Biochemist: What is the target, and where does the binder sit?

Structural biologist: It is an isochorismatase-like domain-containing protein, possibly just one domain of it. The site is a helix and the loop that follows, plus a neighbouring turn leading into a strand. The binder, a 68-residue miniprotein, meets it with two helices.

Biochemist: Here is the target sequence: MNESFDLLTPARCCLMVIDPQERLMVAIHKAERVVRNTRLLIHCARAVGMAIVATTQYRKGLGPFVPELAELLQGEPCADKTEFNAMANPAVQQMLTRLPPAVDTFILAGAETHICIYQTAMGIRQAGLTPWIVADAISSRHERNAELALDRMRSLGMAVGPTEMAVYELLYRAGTPAFKAMLPHLK

And the starting binder: MRKLTEKEFVAIIDKLQRQIQVVEDKIQAIEDSGSDSAAARARLRELRAELRGLQKEFFRVKRNYRNQ

A model of the two together, with the target as the first chain:
């Protein structure tokens, strides 16, 4: 079955929060938007019971996660890497092998769109899994690089959409406990 | 070639996850011991090679199931 035509479901998805570190994010175009939308995705994942994993890039040099995300990511699996393609990192692979068997779709947020996000999306495709690119939850130091990377990922047939599209697919319907838990964050 | 059912797929993945956990635990135990002997280093190389093989099989099974 071609999974690219199905709506997102919590049981088949994992949120990958990639490298939203203090020393990197100070240089990222629209960093506040990336952080805000990544927080929304994390809240959604918890409300619907979706898995979360996170990465840092060379934490010694780029520092910890920005505080607003570090707070929410406490207790979630996290791996430090020097590879740009997170799928090439053994500790990241280890985190992924611990996910429920049904997980085959990886929702990507963080930075940089044209480096770690792009290469990890390619790595996910090469592993036979599905990337889902949250266009307004990713960015780069220069807007042009992010735009060109998004164009390439779209041309390769990857799923690309805004944060709210992914959130509402995962929530599925209004009036559920998960939807009610999300309302304060959606306003 | 006969396609895997969802039940068969889940069973195969569950077995691989258990095998991966066993190898990871063995690696962790050596790392926690703090040993840096030649024997410890050789054992870690062996376990890490085994782990890489299991991870490769894990992703191969997932890929084949998706594409069947």
């Amino acid at each position: 079955m071609n999974e690219s035509f199905d709506l997102l479901t919590p049981a088949r998805c994992c949120l990958m929060v990639i490298d939203p570190q203090e020393r990197l994010m100070v240089a990222i175009h629209k960093a506040e938007r990336v952080v805000r939308n990544t927080r929304l995705l994390i809240h959604c994942a918890r409300a619907v019971g979706m898995a979360i994993v996170a990465t840092t890039q060379y934490r010694k040099g780029l520092g910890p996660f920005v505080p607003e995300l570090a707070e929410l990511l406490q207790g979630e699996p996290c791996a430090d890497k020097t590879e740009f393609n997170a799928m090439a990192n053994p500790a990241v692979q280890q985190m992924l092998t611990r996910l429920p068997p049904a997980v085959d779709t990886f929702i990507l947020a963080g930075a940089e769109t044209h480096i770690c996000i792009y290469q990890t999306a390619m790595g996910i495709r090469q592993a036979g899994l599905t990337p889902w690119i949250v266009a307004d939850a990713i960015s780069s130091r220069h807007e042009r690089n992010a735009e060109l990377a998004l164009d390439r990922m779209r041309s390769l047939g990857m799923a690309v959409g805004p944060t709210e599209m992914a959130v509402y697919e995962l929530l599925y319907r209004a009036g559920t406990p998960a939807f009610k838990a999300m309302l304060p964050h959606l306003k | 070639m006969r396609k895997l059912t969802e039940k068969e797929f889940v069973a195969i993945i569950d077995k691989l996850q258990r095998q991966i956990q066993v190898v990871e635990d063995k690696i962790q135990a050596i790392e926690d011991s703090g040993s840096d002997s030649a024997a410890a280093r050789a054992r870690l190389r062996e376990l890490r090679a085994e782990l890489r093989g299991l991870q490769k099989e894990f992703f191969r099974v997932k890929r084949n199931y998706r594409n069947q």

Structural biologist: All the structures and outcomes we discuss are computed predictions, with no experimental confirmation. Each step is compared with the incumbent, the best design so far.

Biochemist: Suppose the binder carries Phe59Val. Does it become a poorer binder?

Structural biologist: Yes, a far poorer one in the prediction. Phe59, on the second helix, rests against target Gln93, Leu96, Thr97 and Leu129. The valine variant cannot be placed reliably, so its contacts are unknown, but such a short side chain probably cannot cover that patch. Phenylalanine stays.

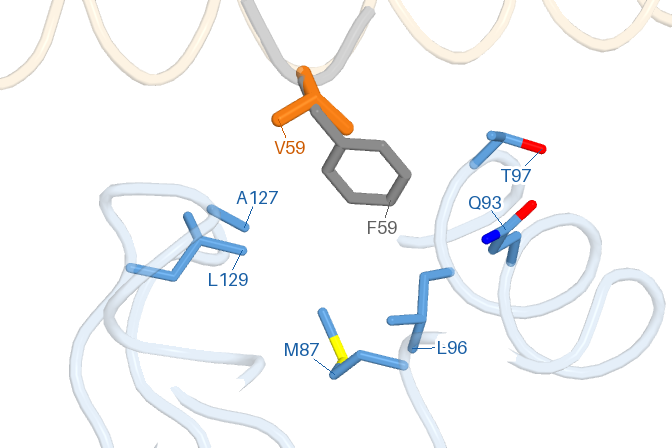
Phe59Val near target Gln93, Leu96, Thr97 and Leu129, with the old side chain gray, the new one orange and target residues blue. Here and below, any dashes link polar atoms that lie close in one sampled model; the text follows the consensus of the predictions, so the two can differ.

Biochemist: I only have budget for variants that improve binding. Does Gln17Thr qualify?

Structural biologist: It doesn't; predicted binding goes down. Gln17, on the first helix, hydrogen-bonds to the target backbone at Thr97 and Leu99. There is no trustworthy arrangement for the variant, though threonine is plausibly too short to make those bonds.

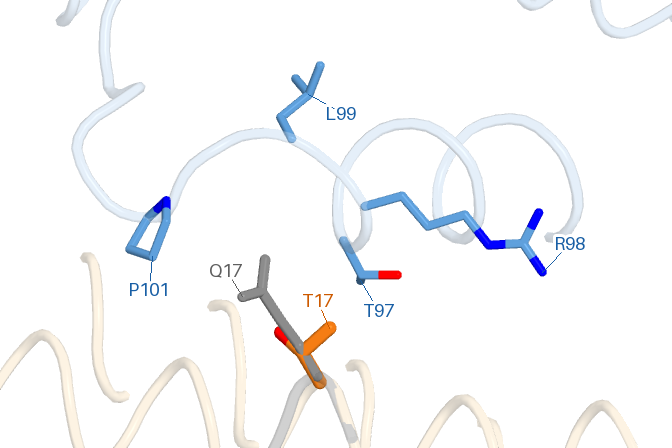
Gln17Thr beside target Thr97, Arg98, Leu99 and Pro101.

Biochemist: Does Ile20Met leave binding intact?

Structural biologist: Yes, it is predicted to be essentially untouched. Both side chains lean from the first helix onto target Thr97, so one nonpolar contact seems to replace another. The starting design remains the incumbent.

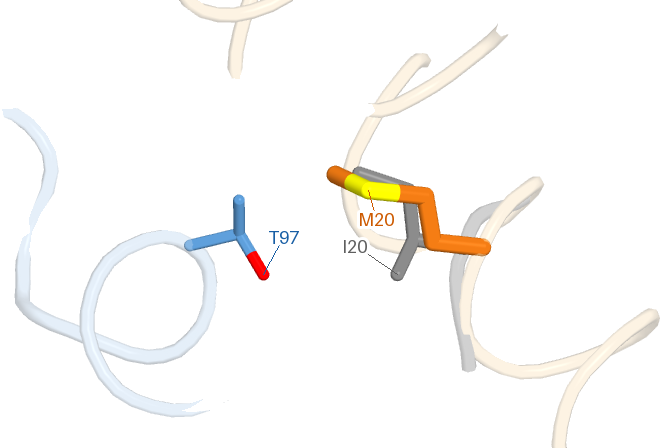
Ile20Met beside target Thr97.

Biochemist: Does Arg63Lys leave binding unchanged?

Structural biologist: No, predicted binding goes up. On the second helix, lysine keeps arginine's contacts with target Ala127 and Gly128 and adds a hydrogen bond to the backbone of Gln126. That residue is near the end of a helix, where free carbonyls may suit an amino group. Elsewhere, binder Phe9 meets target Pro101 and binder Arg66 rearranges its contacts, so the new bond may not be the whole reason. Lys63 is carried forward.

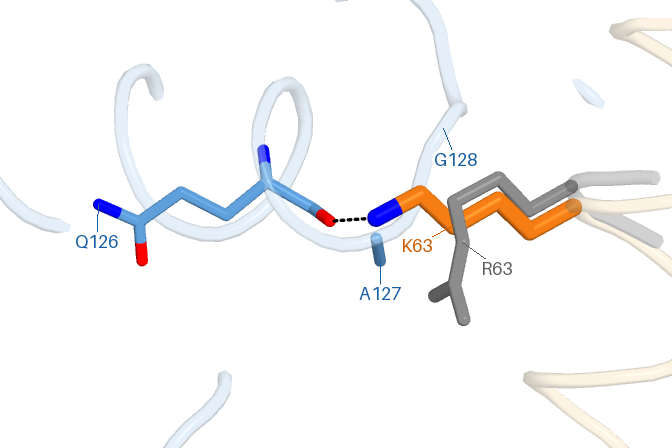
Arg63Lys with target Gln126, Ala127 and Gly128.

Biochemist: Suppose we add Asp14Arg. Is the binder poorer?

Structural biologist: No, it is predicted to be better, and Arg14 joins the incumbent. Aspartate on the first helix only grazes target Pro101, whereas arginine lies against it. The longer chain probably offers more surface to the proline ring.

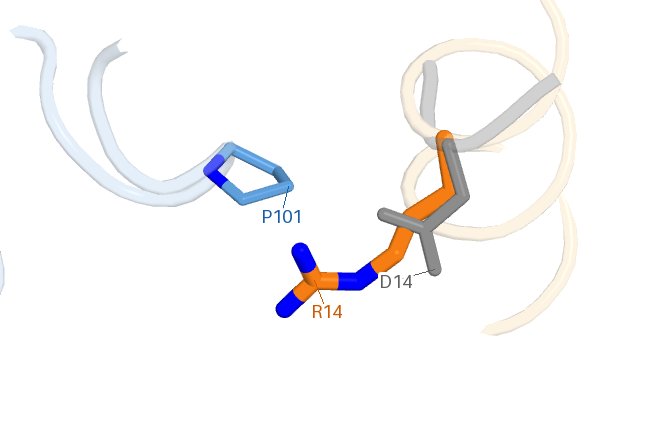
Asp14Arg beside target Pro101.

Biochemist: Does Val10Asp earn a place in my budget?

Structural biologist: It doesn't; computed binding is flat. Either residue touches target Pro101 from the first helix, which suggests this contact tolerates a charge. Val10 stays.

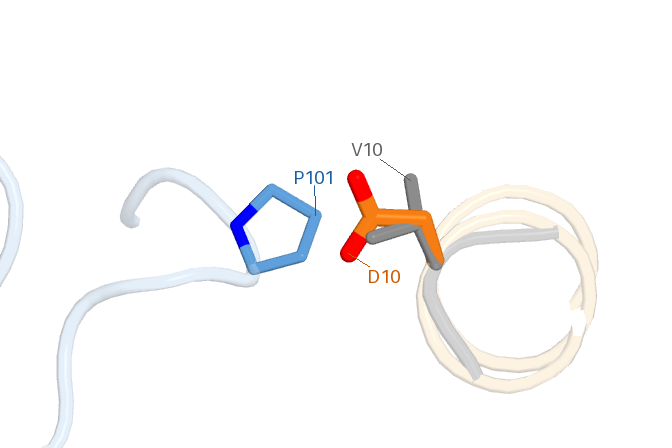
Val10Asp next to target Pro101.

Biochemist: Does binding survive Lys63Leu intact?

Structural biologist: No, the substitution impairs predicted binding. Leucine still touches target Ala127, but loses Gly128 and cannot hydrogen-bond to Gln126. That supports a role for lysine's amino group.

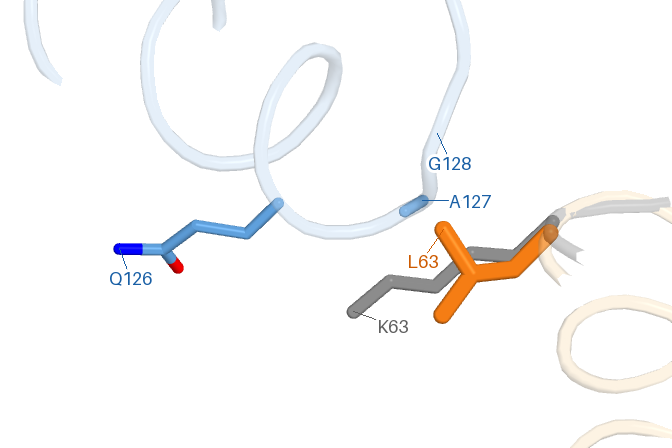
Lys63Leu with target Gln126, Ala127 and Gly128.

Biochemist: Is binding unchanged by Arg14Lys?

Structural biologist: Yes, about the same in the model. Lysine rests on target Pro101 as arginine does. Either long, positive side chain seems to serve, though this doesn't separate length from charge. The incumbent keeps Arg14.

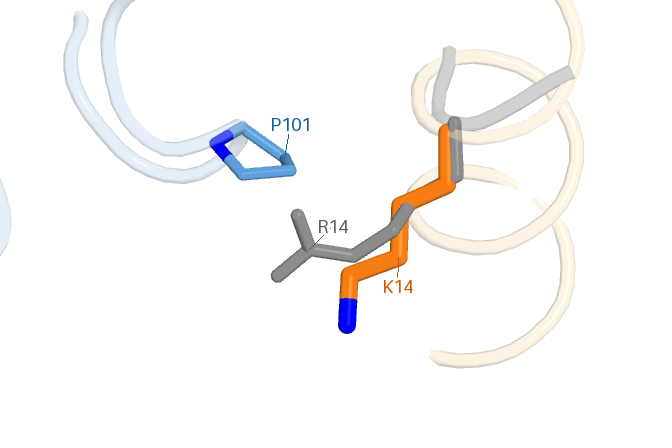
Arg14Lys beside target Pro101.

Biochemist: Would Glu24Val make a poorer binder?

Structural biologist: No, it is predicted to be about as good as before. Glu24, on the first helix, hydrogen-bonds to target Gln94 and forms a salt bridge with Arg98. Valine keeps only the packing against Gln94, while binder Gln21 gains a hydrogen bond to target Arg98 and binder Phe59 reaches target Met87. These may compensate, or the glutamate's bonds may be worth little. Glu24 stays.

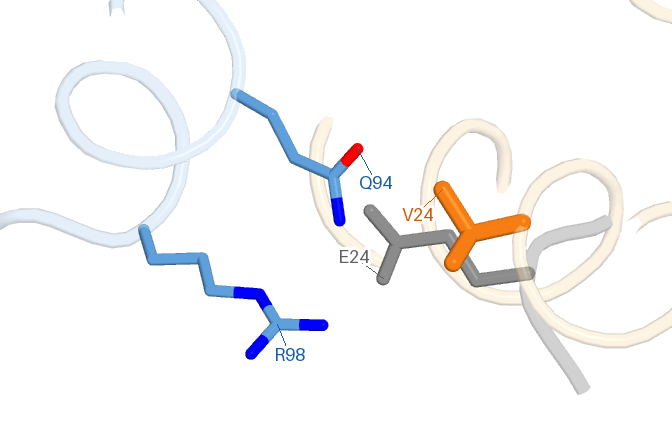
Glu24Val with target Gln94 and Arg98.

Biochemist: Does Gln55Phe qualify as an improvement?

Structural biologist: It qualifies; predicted binding goes up. Glutamine on the second helix touches target Thr97, while phenylalanine spreads across Gln93, Gln94 and Thr97. Those residues are polar, but their carbon atoms probably provide a shelf for a flat ring. Phe55 enters the incumbent.

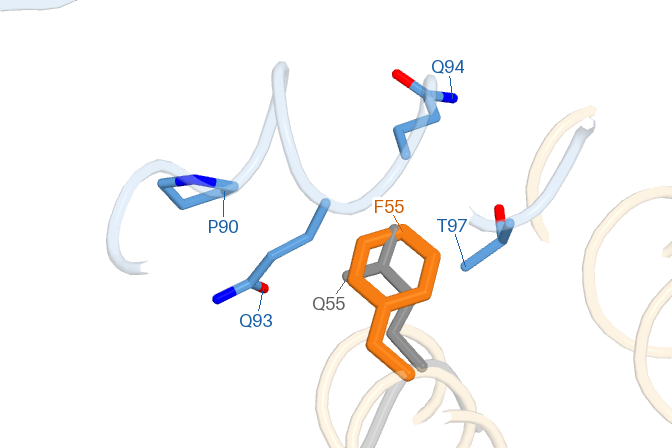
Gln55Phe near target Pro90, Gln93, Gln94 and Thr97.

Biochemist: Does Glu24Pro leave binding intact?

Structural biologist: No, modelled binding is impaired. The bonds to target Gln94 and Arg98 disappear, and proline scarcely reaches Gln94. Since valine gives up those bonds without penalty, the likelier cause is proline disturbing the binder's helix, perhaps along with the lost packing.

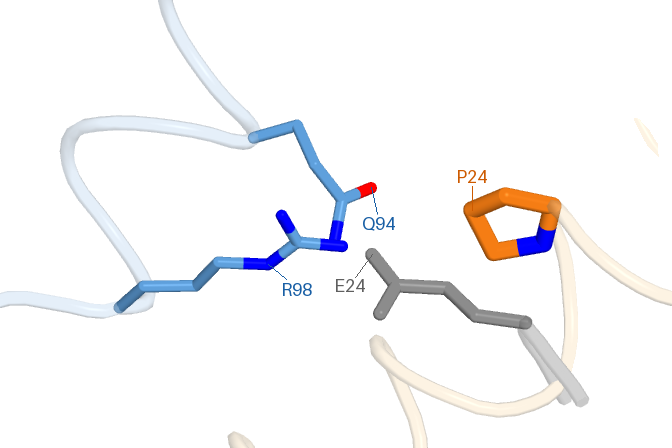
Glu24Pro with target Gln94 and Arg98.

Biochemist: Do Met1Lys and Ile20Gln together leave binding unchanged?

Structural biologist: No, predicted binding rises, and both are carried forward. Binder residue 1, at the chain's tip, has no lasting target contact in either form. Gln20 replaces nonpolar contact with a hydrogen bond to target Thr97, while binder Phe9 and Phe59 pick up target Pro101 and Met87, respectively. The bond is a plausible explanation, but this step cannot divide the credit between the substitutions.

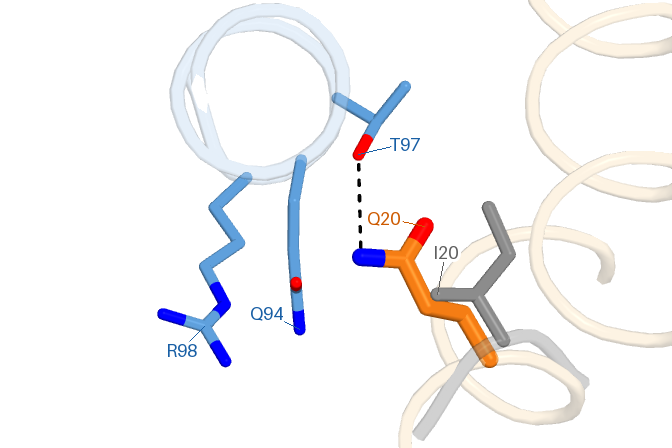
Ile20Gln near target Gln94, Thr97 and Arg98.

Biochemist: Suppose arginine returns, with Lys63Arg. Is the binder poorer?

Structural biologist: Yes, poorer by prediction. Arginine still lies against target Ala127 and Gly128, but the bond to Gln126 goes, as does binder Phe9's contact with target Pro101. Positive charge alone is apparently not enough here.

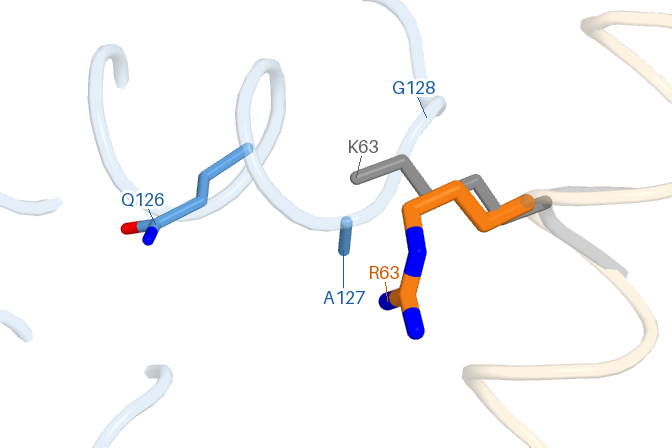
Lys63Arg with target Gln126, Ala127 and Gly128.

Biochemist: Is Gln20Leu worth my budget?

Structural biologist: It isn't; predicted binding falls. Leucine touches target Thr97 but cannot hydrogen-bond to it, and binder Phe9 loses target Pro101. With Lys1 still present, this suggests Gln20 matters in itself.

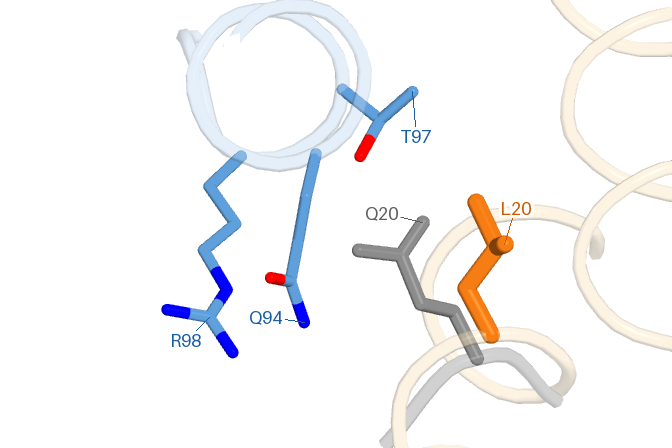
Gln20Leu near target Gln94, Thr97 and Arg98.

Biochemist: Does Ile13Phe preserve binding?

Structural biologist: No, it weakens binding in the model. Both residues contact target Pro101 from the first helix. With the ring, however, binder Gln17 loses its bond to target Leu99, and binder Phe59 comes off target Thr97. The extra bulk may shift how the helices sit.

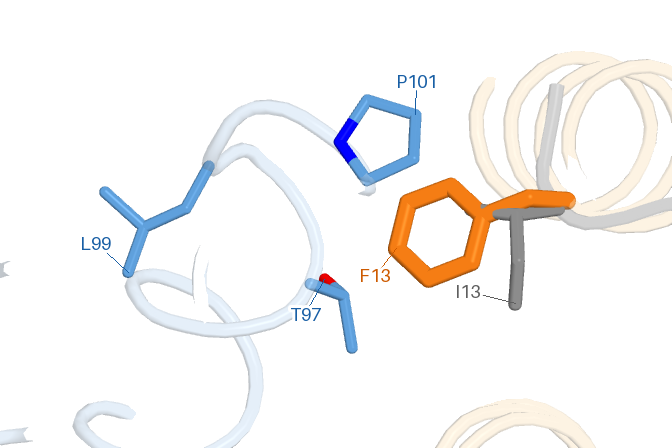
Ile13Phe beside target Thr97, Leu99 and Pro101.

Biochemist: Does Phe58Leu leave binding unchanged?

Structural biologist: No, predicted binding goes down. Both residues touch target Thr97 from the second helix, so the contacts don't explain the loss. Phe58 stays.

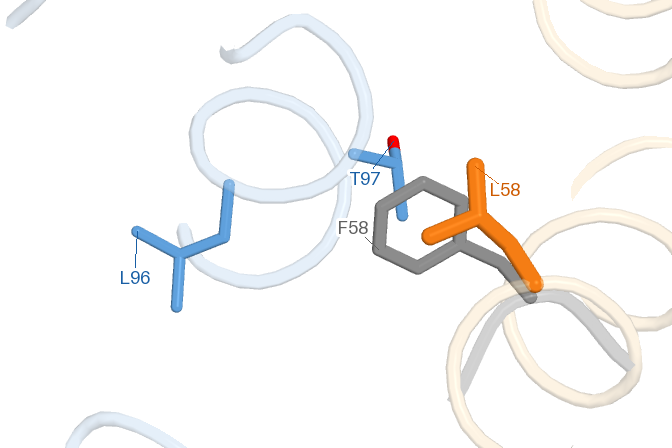
Phe58Leu with target Leu96 and Thr97.

Biochemist: Would the binder be poorer with Gln20Met?

Structural biologist: Yes, that is the prediction. Methionine, like leucine, rests on target Thr97 without the hydrogen bond. It matches isoleucine in the starting design but falls short of glutamine here, consistent with that bond being useful.

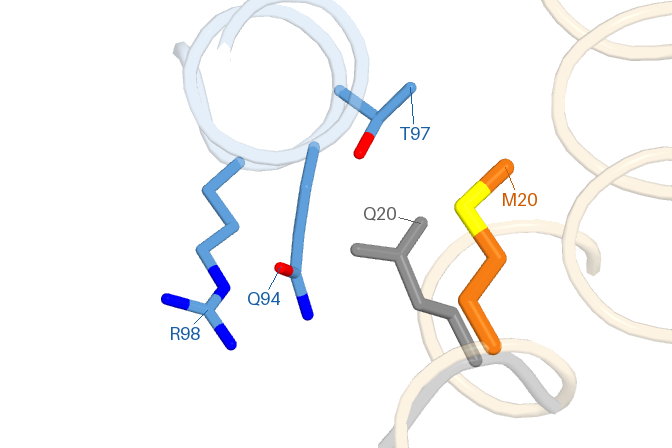
Gln20Met near target Gln94, Thr97 and Arg98.

Biochemist: Does Gln20Tyr with Phe55Met qualify for my budget?

Structural biologist: It doesn't; predicted binding drops sharply. Tyrosine lies against target Gln94 and Thr97 without glutamine's hydrogen bond, and methionine keeps Gln93 and Thr97 but loses Gln94. Binder Phe59 also leaves target Gln93 and Thr97, and binder Glu24 loses its salt bridge. The disturbance seems to spread, and neither substitution can be blamed alone.

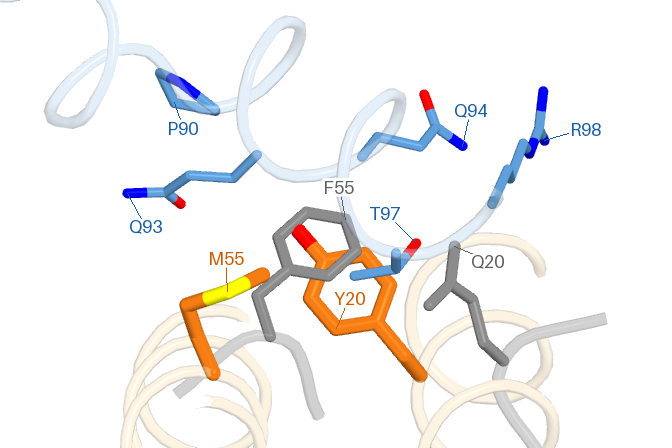
Gln20Tyr and Phe55Met with target Pro90, Gln93, Gln94, Thr97 and Arg98.

Biochemist: Which design is best overall?

Structural biologist: The incumbent with Met1Lys, Asp14Arg, Ile20Gln, Gln55Phe and Arg63Lys. It is predicted to bind far better than the start, with a confidently modelled interface. Its sequence is: KRKLTEKEFVAIIRKLQRQQQVVEDKIQAIEDSGSDSAAARARLRELRAELRGLFKEFFRVKKNYRNQ

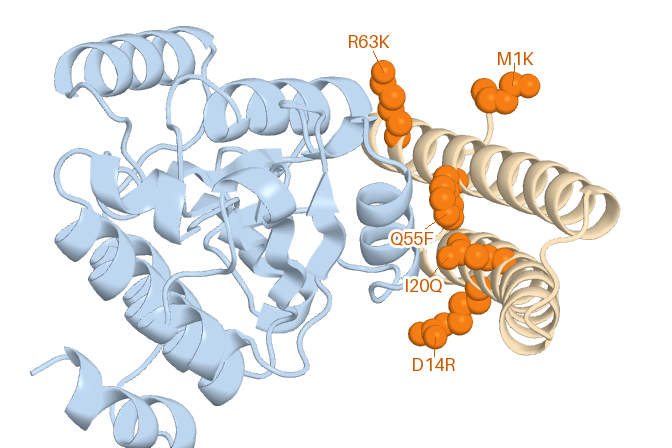
The whole final complex, with the target pale blue, the binder pale orange and side chains that differ from the start as orange spheres.

Biochemist: So what does this target want from a binder?

Structural biologist: The predictions favor phenylalanines at binder positions 55, 58 and 59, covering the target helix around Thr97. They favor glutamines at 17 and 20, the first bonding to the target backbone at Thr97 and Leu99 and the second to Thr97. Binder position 63 does best with lysine, which reaches the backbone of target Gln126, and position 14 with a long, positive side chain against target Pro101. Binder Lys62 and Arg66 also bond to the target's backbone, although no step tests them.

Biochemist: And what should a design avoid?

Structural biologist: The predictions argue against shrinking the binder's rings at 58 or 59, shortening Gln17, putting a ring at 13, making 20 nonpolar, or using arginine or leucine at 63. There is more freedom at 10, which accepts aspartate, and at 24, which accepts valine, as long as proline stays out of that helical position.